The target was a YdhG-like domain-containing protein: MSKLKTQKNDASVDQFLAGIKDEQQRADCLSLLELMKELTGEPAVMWGKTKVGFGSFHYRGKTSEGDWFHVGFSPRKQDLVLYLHCELEKQAALLEKLGKHQIGKSCLYIKKLEDAHLPTLKKLITKAYKSPAIAGATIE

The starting nanobody, numbered sequentially along its chain, was: EVQLVESGGGLVQPGRSLTLSCAASGFTVDLYYMGWYRQAPGKQRELVAAIIHDDTDYADSVKGRFTISRDNAKNSIYLQMNSLRPEDTALYYCAAGGPGGIVSYWGQGTQVTVSS

The two are predicted to dock like this:
Amino acid sequence: MSKLKTQKNDASVDQFLAGIKDEQQRADCLSLLELMKELTGEPAVMWGKTKVGFGSFHYRGKTSEGDWFHVGFSPRKQDLVLYLHCELEKQAALLEKLGKHQIGKSCLYIKKLEDAHLPTLKKLITKAYKSPAIAGATIE
Amino acid sequence: EVQLVESGGGLVQPGRSLTLSCAASGFTVDLYYMGWYRQAPGKQRELVAAIIHDDTDYADSVKGRFTISRDNAKNSIYLQMNSLRPEDTALYYCAAGGPGGIVSYWGQGTQVTVSS
Repeated sequence: MSKLKTQKNDASVDQFLAGIKDEQQRADCLSLLELMKELTGEPAVMWGKTKVGFGSFHYRGKTSEGDWFHVGFSPRKQDLVLYLHCELEKQAALLEKLGKHQIGKSCLYIKKLEDAHLPTLKKLITKAYKSPAIAGATIE
Repeated sequence: EVQLVESGGGLVQPGRSLTLSCAASGFTVDLYYMGWYRQAPGKQRELVAAIIHDDTDYADSVKGRFTISRDNAKNSIYLQMNSLRPEDTALYYCAAGGPGGIVSYWGQGTQVTVSS
């Protein structure tokens, strides 16, 4: 039985970002690249085809295990996804101050970076990097 | 209230096809990691296919035969199952969760039985 996984690889982050057709998304992703490099001190690495990740940890859940990145982002057609493993459902105080967004499990969705209150976003990224948590999993 | 409702299961002969559907309510499917799991009698529940934004992944035993898809307008995911084998007989579950296959919500399941 194979596992579901997105794997880190050696594809070029710079080439991926340069290929983003929408100018605003490309600019936002370049800004996220520099922000996450600064806040984490980690190099950017491609994971799968469309995810830019920073740092690495091993997790063990009930039905799966593997390696994943501490923080990261991906462009989507109409928004940006930030991957933040800080139990976003428990971050109501920060999310209230963040600006317009949606959340899934460990996924923060914003239409464009300027919609986010930058100091609040930095706190969320830093929390996810320094104190990663995924409900239902053990981080090793 | 979050709900995942599977449909489309049934009894089919080997080599035939089925399409499973999962309608979600209470959340938006493209905000979550969505997947299909299956559980055969006496076995553990296993991942069959997942769709994560623009990425898909499949168990080795179903690659080339099964296809997962998402329809955001209907807030649904699907599993197209071709060239069915008796080994595909199982209760099939829709699931929603996050990275690493961590499931937050399960459907009730739909039975697929492949037998002559």

All structures and changes in binding described here were predicted by computation, and none was measured.

The first mutant, built from the starting nanobody, had tyrosine in place of Ala50 and methionine in place of His53, both in CDR2. It was predicted to be much the weaker binder. His53 had rested against the target's Arg76, Val81, Tyr83 and Tyr109, hydrogen bonding to both tyrosines, while Ala50 only grazed target Leu4. The mutant could not be placed reliably on the target, and either lost hydrogen bonds or added bulk may have been responsible.

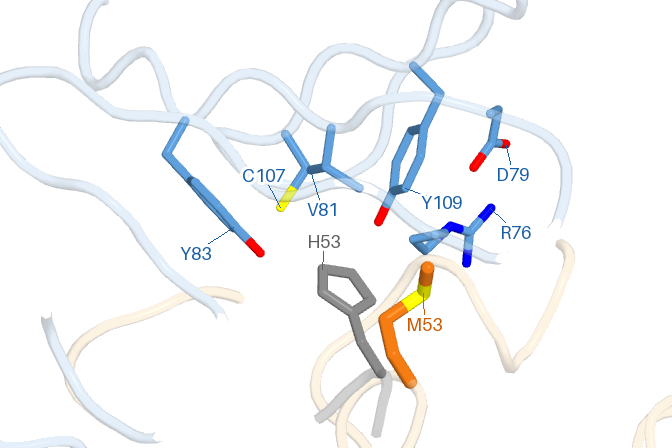
Methionine in place of His53, laid onto the earlier design's pose near target Arg76, Val81, Tyr83 and Tyr109, with the old side chain gray, the new one orange and target residues blue. Only one of the repeated predictions is pictured each time, with dashes for its possible hydrogen bonds; the description keeps to bonds found in a majority of the models.

For predicted binding, aspartate in place of Gly100 in CDR3 was highly detrimental. The glycine backbone had hydrogen bonded to the target's Tyr59 and Ser64. No dependable model of the new complex emerged, but a carboxylate would plausibly be costly to bury where the loop approached so closely.

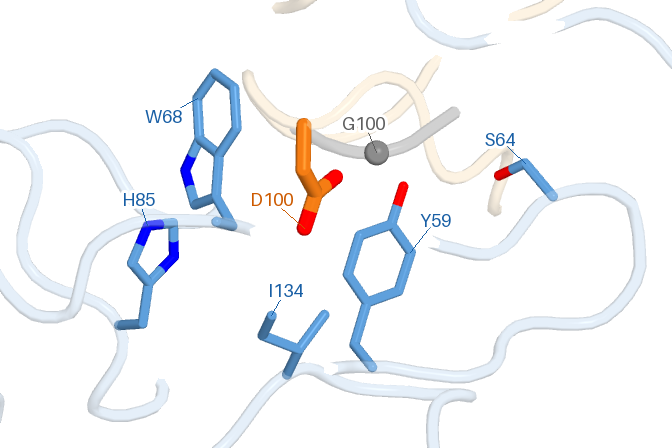
Aspartate in place of Gly100, with target Tyr59, Ser64 and Trp68.

With threonine in place of Tyr32 in CDR1, the modelled interaction suffered badly. The tyrosine had lain against the target's Gly104 and Lys105. The mutant's position was uncertain, though a short, branched side chain seemed unlikely to cover the same surface.

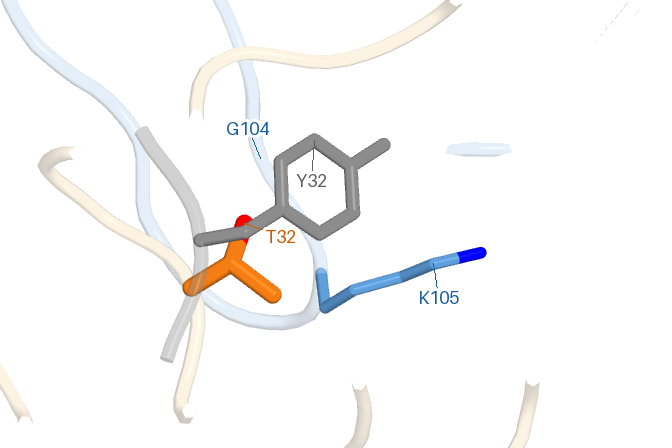
Threonine in place of Tyr32, with target Gly104 and Lys105.

Asparagine in place of Gly98 and glycine in place of Pro99 went together into the current lead, still the starting design, and gave a weaker predicted binder. In CDR3, Pro99 had sat against the target's Trp68, His85 and Ser106, and Gly98 had brushed target Lys105. Removing the proline ring may have cost both packing and loop rigidity, but the new contacts were unresolved and the two swaps could not be separated.

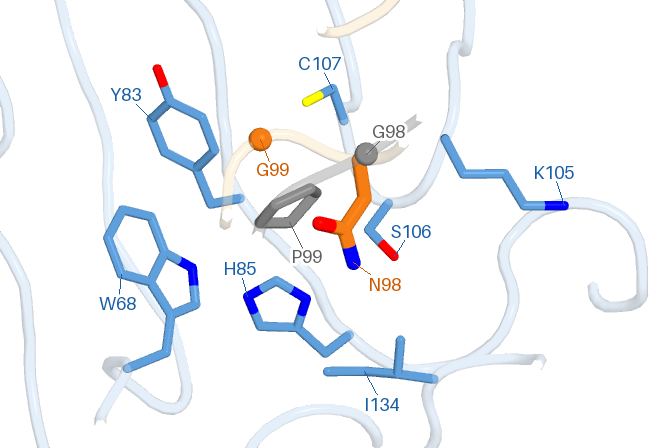
Asparagine in place of Gly98 and glycine in place of Pro99, with target Trp68, His85, Lys105 and Ser106.

Glutamine in place of Tyr32 was strongly detrimental to computed binding. Glutamine offered more reach than threonine, but its flexible, polar chain was presumably a poor substitute for a broad ring over the target's Gly104 and Lys105. The model settled on no clear arrangement.

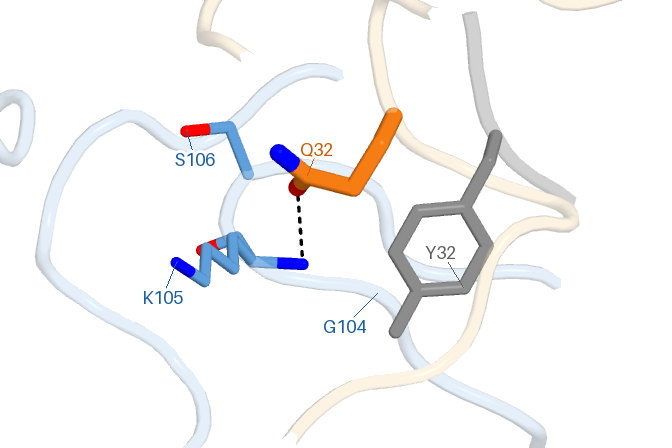
Glutamine in place of Tyr32, with target Gly104, Lys105 and Ser106.

With histidine in place of Tyr32, the predicted interaction suffered severely, and the binding geometry was again in doubt. A flat ring alone was apparently not enough for the target's Gly104 and Lys105, perhaps because the imidazole was smaller and more polar than the ring it replaced.

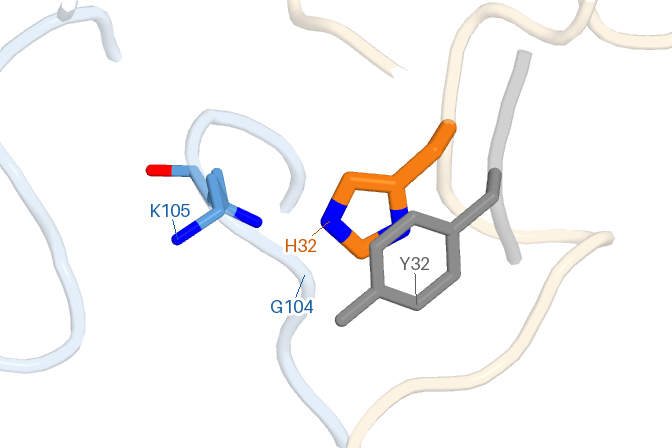
Histidine in place of Tyr32, with target Gly104 and Lys105.

A mutant with arginine in place of Tyr32 was built from the current lead and was predicted to bind far more weakly. The swap traded the ring lying on target Lys105 for a like charge. Repulsion may have contributed, although there was no trustworthy complex to show it, and uncharged replacements had also fared badly.

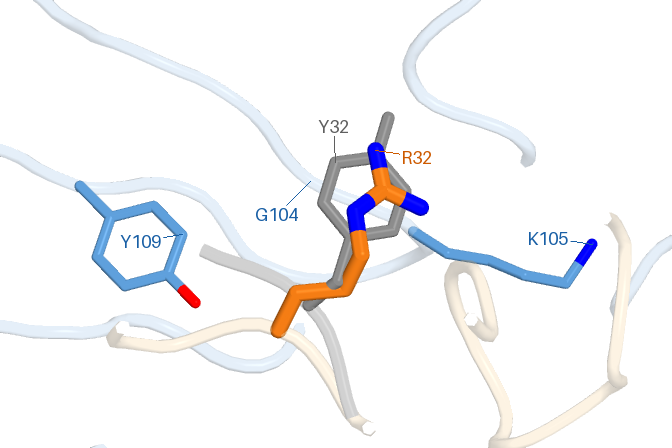
Arginine in place of Tyr32, laid onto the earlier design's pose beside target Gly104, Lys105 and Tyr109.

For modelled binding, aspartate in place of Tyr32 was very harmful. An acid might in principle have paired with the target's Lys105, yet no convincing bound arrangement appeared. With both charges disfavored, the likelier reading was that this patch rewarded the tyrosine's packing more than any charge pairing.

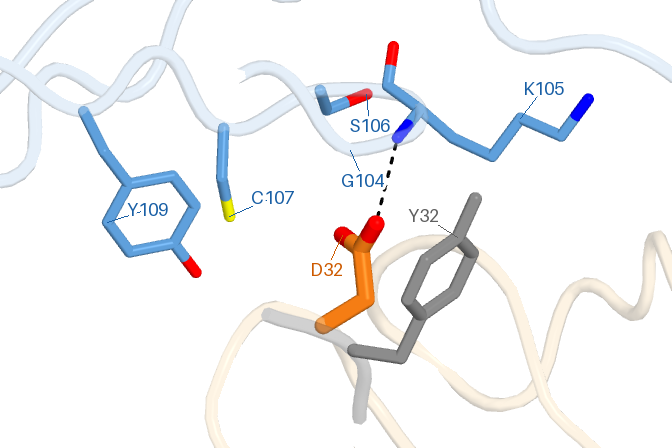
Aspartate in place of Tyr32, with target Gly104, Lys105 and Ser106.

With glycine in place of Leu31 in CDR1, the computed interaction suffered greatly. The leucine had packed against the target's Gln102 and Tyr109, and its backbone had hydrogen bonded to that tyrosine. The mutant's contacts could not be established, but glycine removed the hydrophobic side chain and may also have loosened the backbone making that bond.

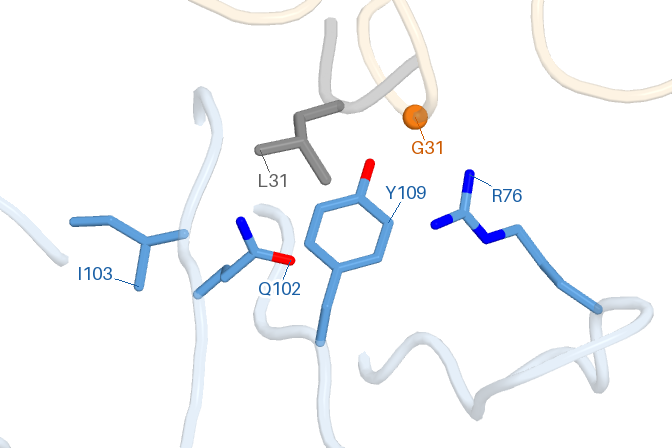
Glycine in place of Leu31, laid onto the earlier design's pose near target Gln102 and Tyr109.

The next mutant of the current lead carried serine in place of Tyr32 and lysine in place of Ala59. It was by far the weaker binder in the prediction, with no well-defined position on the target. The nanobody's Ala59, in CDR2, had made no persistent target contact, so suspicion fell on the loss of the ring from target Gly104 and Lys105. That agreed with the other Tyr32 swaps, although the new lysine could not be cleared.

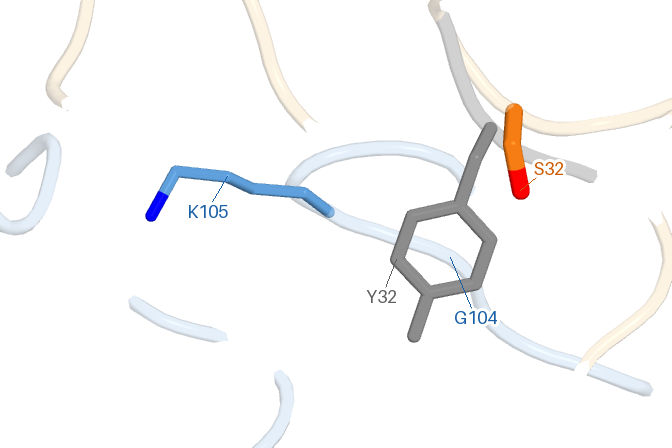
Serine in place of Tyr32, laid onto the earlier design's pose beside target Gly104 and Lys105.

Tryptophan in place of Gly97, together with asparagine in place of Pro99, was highly detrimental to predicted binding. Gly97 had only skimmed the target's Lys105, whereas Pro99 had met target Trp68, His85 and Ser106. A bulky indole could have distorted CDR3, or the loop could have missed its proline, and the model was too uncertain to say which.

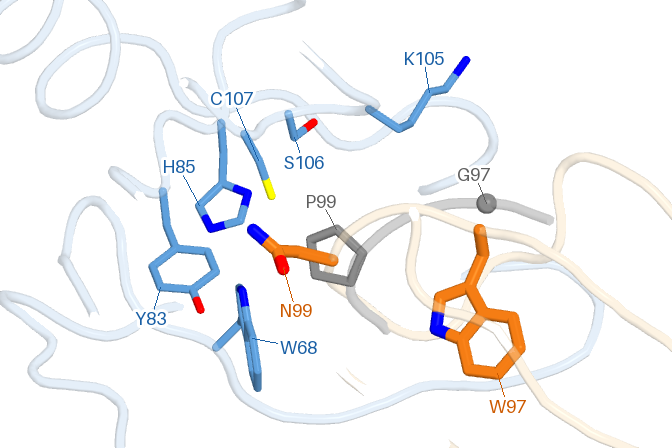
Tryptophan in place of Gly97 and asparagine in place of Pro99, with target Trp68, His85, Lys105 and Ser106.

With glycine in place of Leu31 and aspartate in place of Tyr33, the modelled interaction suffered heavily and the complex was poorly defined. Tyr33, in CDR1, had made only glancing contact with the target's Lys51, Trp68, Tyr83 and Cys107. Since the Leu31 swap had been very damaging alone, this mutant said little about the aspartate.

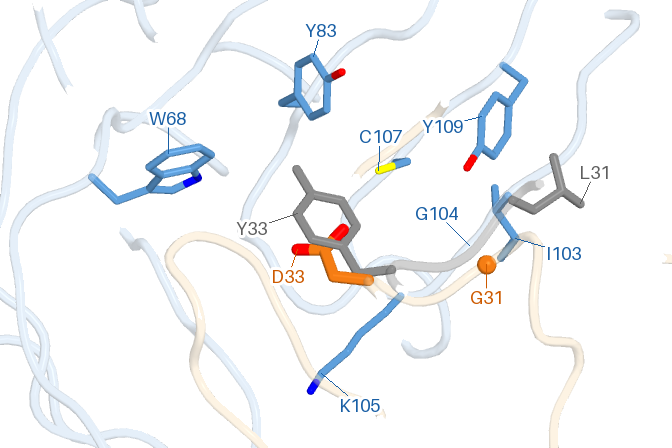
Glycine in place of Leu31 and aspartate in place of Tyr33, with target Trp68, Tyr83, Cys107 and Tyr109.

Histidine in place of Tyr58, in CDR2, was then built into the current lead. Predicted binding was neither appreciably stronger nor weaker. Neither side chain kept up a contact with the target, which probably explained the tolerance, and the starting design remained the lead.

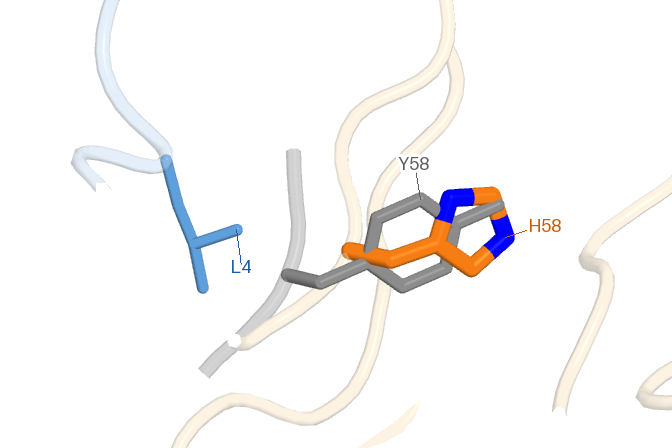
Histidine in place of Tyr58, with target Leu4.

For predicted binding, alanine in place of Gly100 was highly beneficial, and this mutant became the current lead. Of the glycine's backbone hydrogen bonds to target Tyr59 and Ser64, alanine kept the one to Tyr59, and it added packing against target Tyr59 and Trp68. Elsewhere, the nanobody's Tyr105 came to rest on target Lys105, while its Pro99 lost contact with target Trp68. The methyl group seemed to fill a small aromatic recess that glycine had left empty and that had not suited the larger, charged aspartate. It may also have steadied the loop.

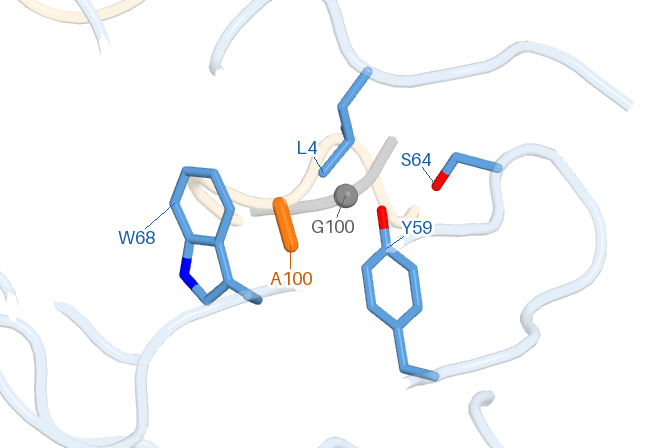
Alanine in place of Gly100, with target Tyr59, Ser64 and Trp68.

When phenylalanine in place of Ile52 and aspartate in place of Gly98 were added to the Ala100 lead, the computed interaction benefited greatly, and both were carried forward. In CDR2, Ile52 had made no lasting contact, but the phenylalanine reached the target's Lys51, Tyr83 and Cys107. In CDR3, where Gly98 had merely brushed target Lys105, the aspartate packed against that lysine and target Ile134 and hydrogen bonded to target Ser106. The nanobody's Ile102 also gained contact with target Ser64 and Gly136, while its His53 stopped packing against target Tyr83.

Both swaps made chemical sense, with a ring meeting a tyrosine, a cysteine and a lysine's long side chain, and a carboxylate finding a hydrogen bond donor beside a positive charge. Neither was tested alone, so the gain could be credited only to the pair.

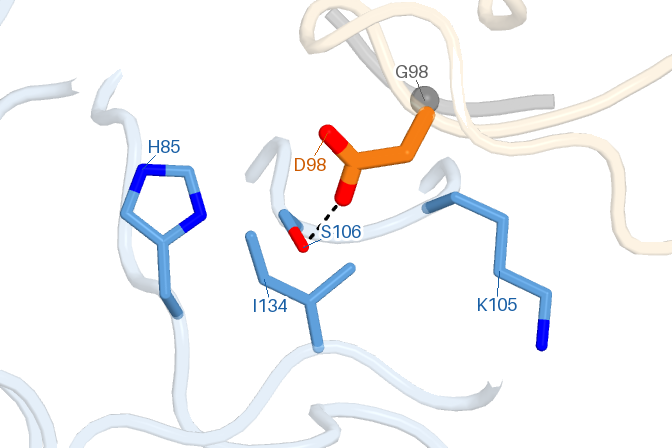
Aspartate in place of Gly98, with target His85, Lys105, Ser106 and Ile134.

A mutant with glutamate in place of Asp54 and glycine in place of Ala100 was built from the current lead. It was predicted to be much the weaker binder and was not kept. Neither acid at CDR2 position 54 engaged the target consistently. Ala100 had by now been hydrogen bonding through its backbone to both target Tyr59 and Ser64, as well as packing against target Tyr59 and Trp68, and glycine retained only the bond to Tyr59.

The nanobody's Ile102 also came away from target Ser64, Gly136 and Ala137. New contacts from its Asp98 to target Ser106, and from its Gly101 backbone to target Ser64, evidently did not compensate. The earlier single swap at position 100 pointed to the missing methyl group as the likely cause, though a contribution from the glutamate could not be excluded.

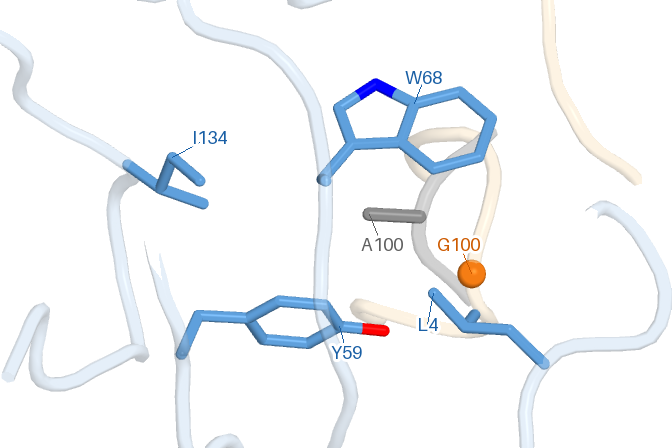
Glycine in place of Ala100, with target Tyr59, Trp68 and Ile134.

The best design overall therefore had phenylalanine in place of Ile52, aspartate in place of Gly98 and alanine in place of Gly100. It was predicted to bind far better than the starting nanobody, and its interface was modelled with confidence.

Its sequence was: EVQLVESGGGLVQPGRSLTLSCAASGFTVDLYYMGWYRQAPGKQRELVAAIFHDDTDYADSVKGRFTISRDNAKNSIYLQMNSLRPEDTALYYCAAGDPAGIVSYWGQGTQVTVSS

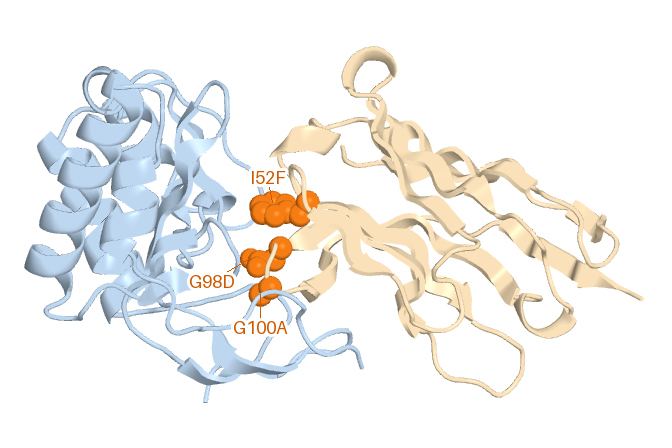
The whole final complex, with the target pale blue, the nanobody pale orange and its changed side chains, Phe52, Asp98 and Ala100, as orange spheres.

Taken together, the predictions favored a closely fitting CDR3 with a small nonpolar side chain at position 100, against the target's Tyr59 and Trp68. Alanine there was the only swap shown to help on its own. They also favored, as a pair, an aromatic ring at nanobody position 52, facing target Lys51, Tyr83 and Cys107, and an aspartate at position 98, beside target Lys105 and Ser106. All three sat where the original residue had offered the target little or no side-chain contact.

In CDR1, the models favored keeping the hydrophobic Leu31 on target Gln102 and Tyr109, and the large ring of Tyr32 on target Gly104 and Lys105. The nanobody's hydrogen bonding His53 and rigid Pro99 also looked worth keeping, although each was changed only alongside another residue. The final interface further included salt bridges from its Asp30 and Asp55 to target Arg76 and Lys51, respectively, and broad packing by its Ile102, none of which was tested by a swap. The predictions argued against smaller, more polar or charged replacements for Tyr32, against glycine at nanobody positions 31 and 100, and against an acid at position 100.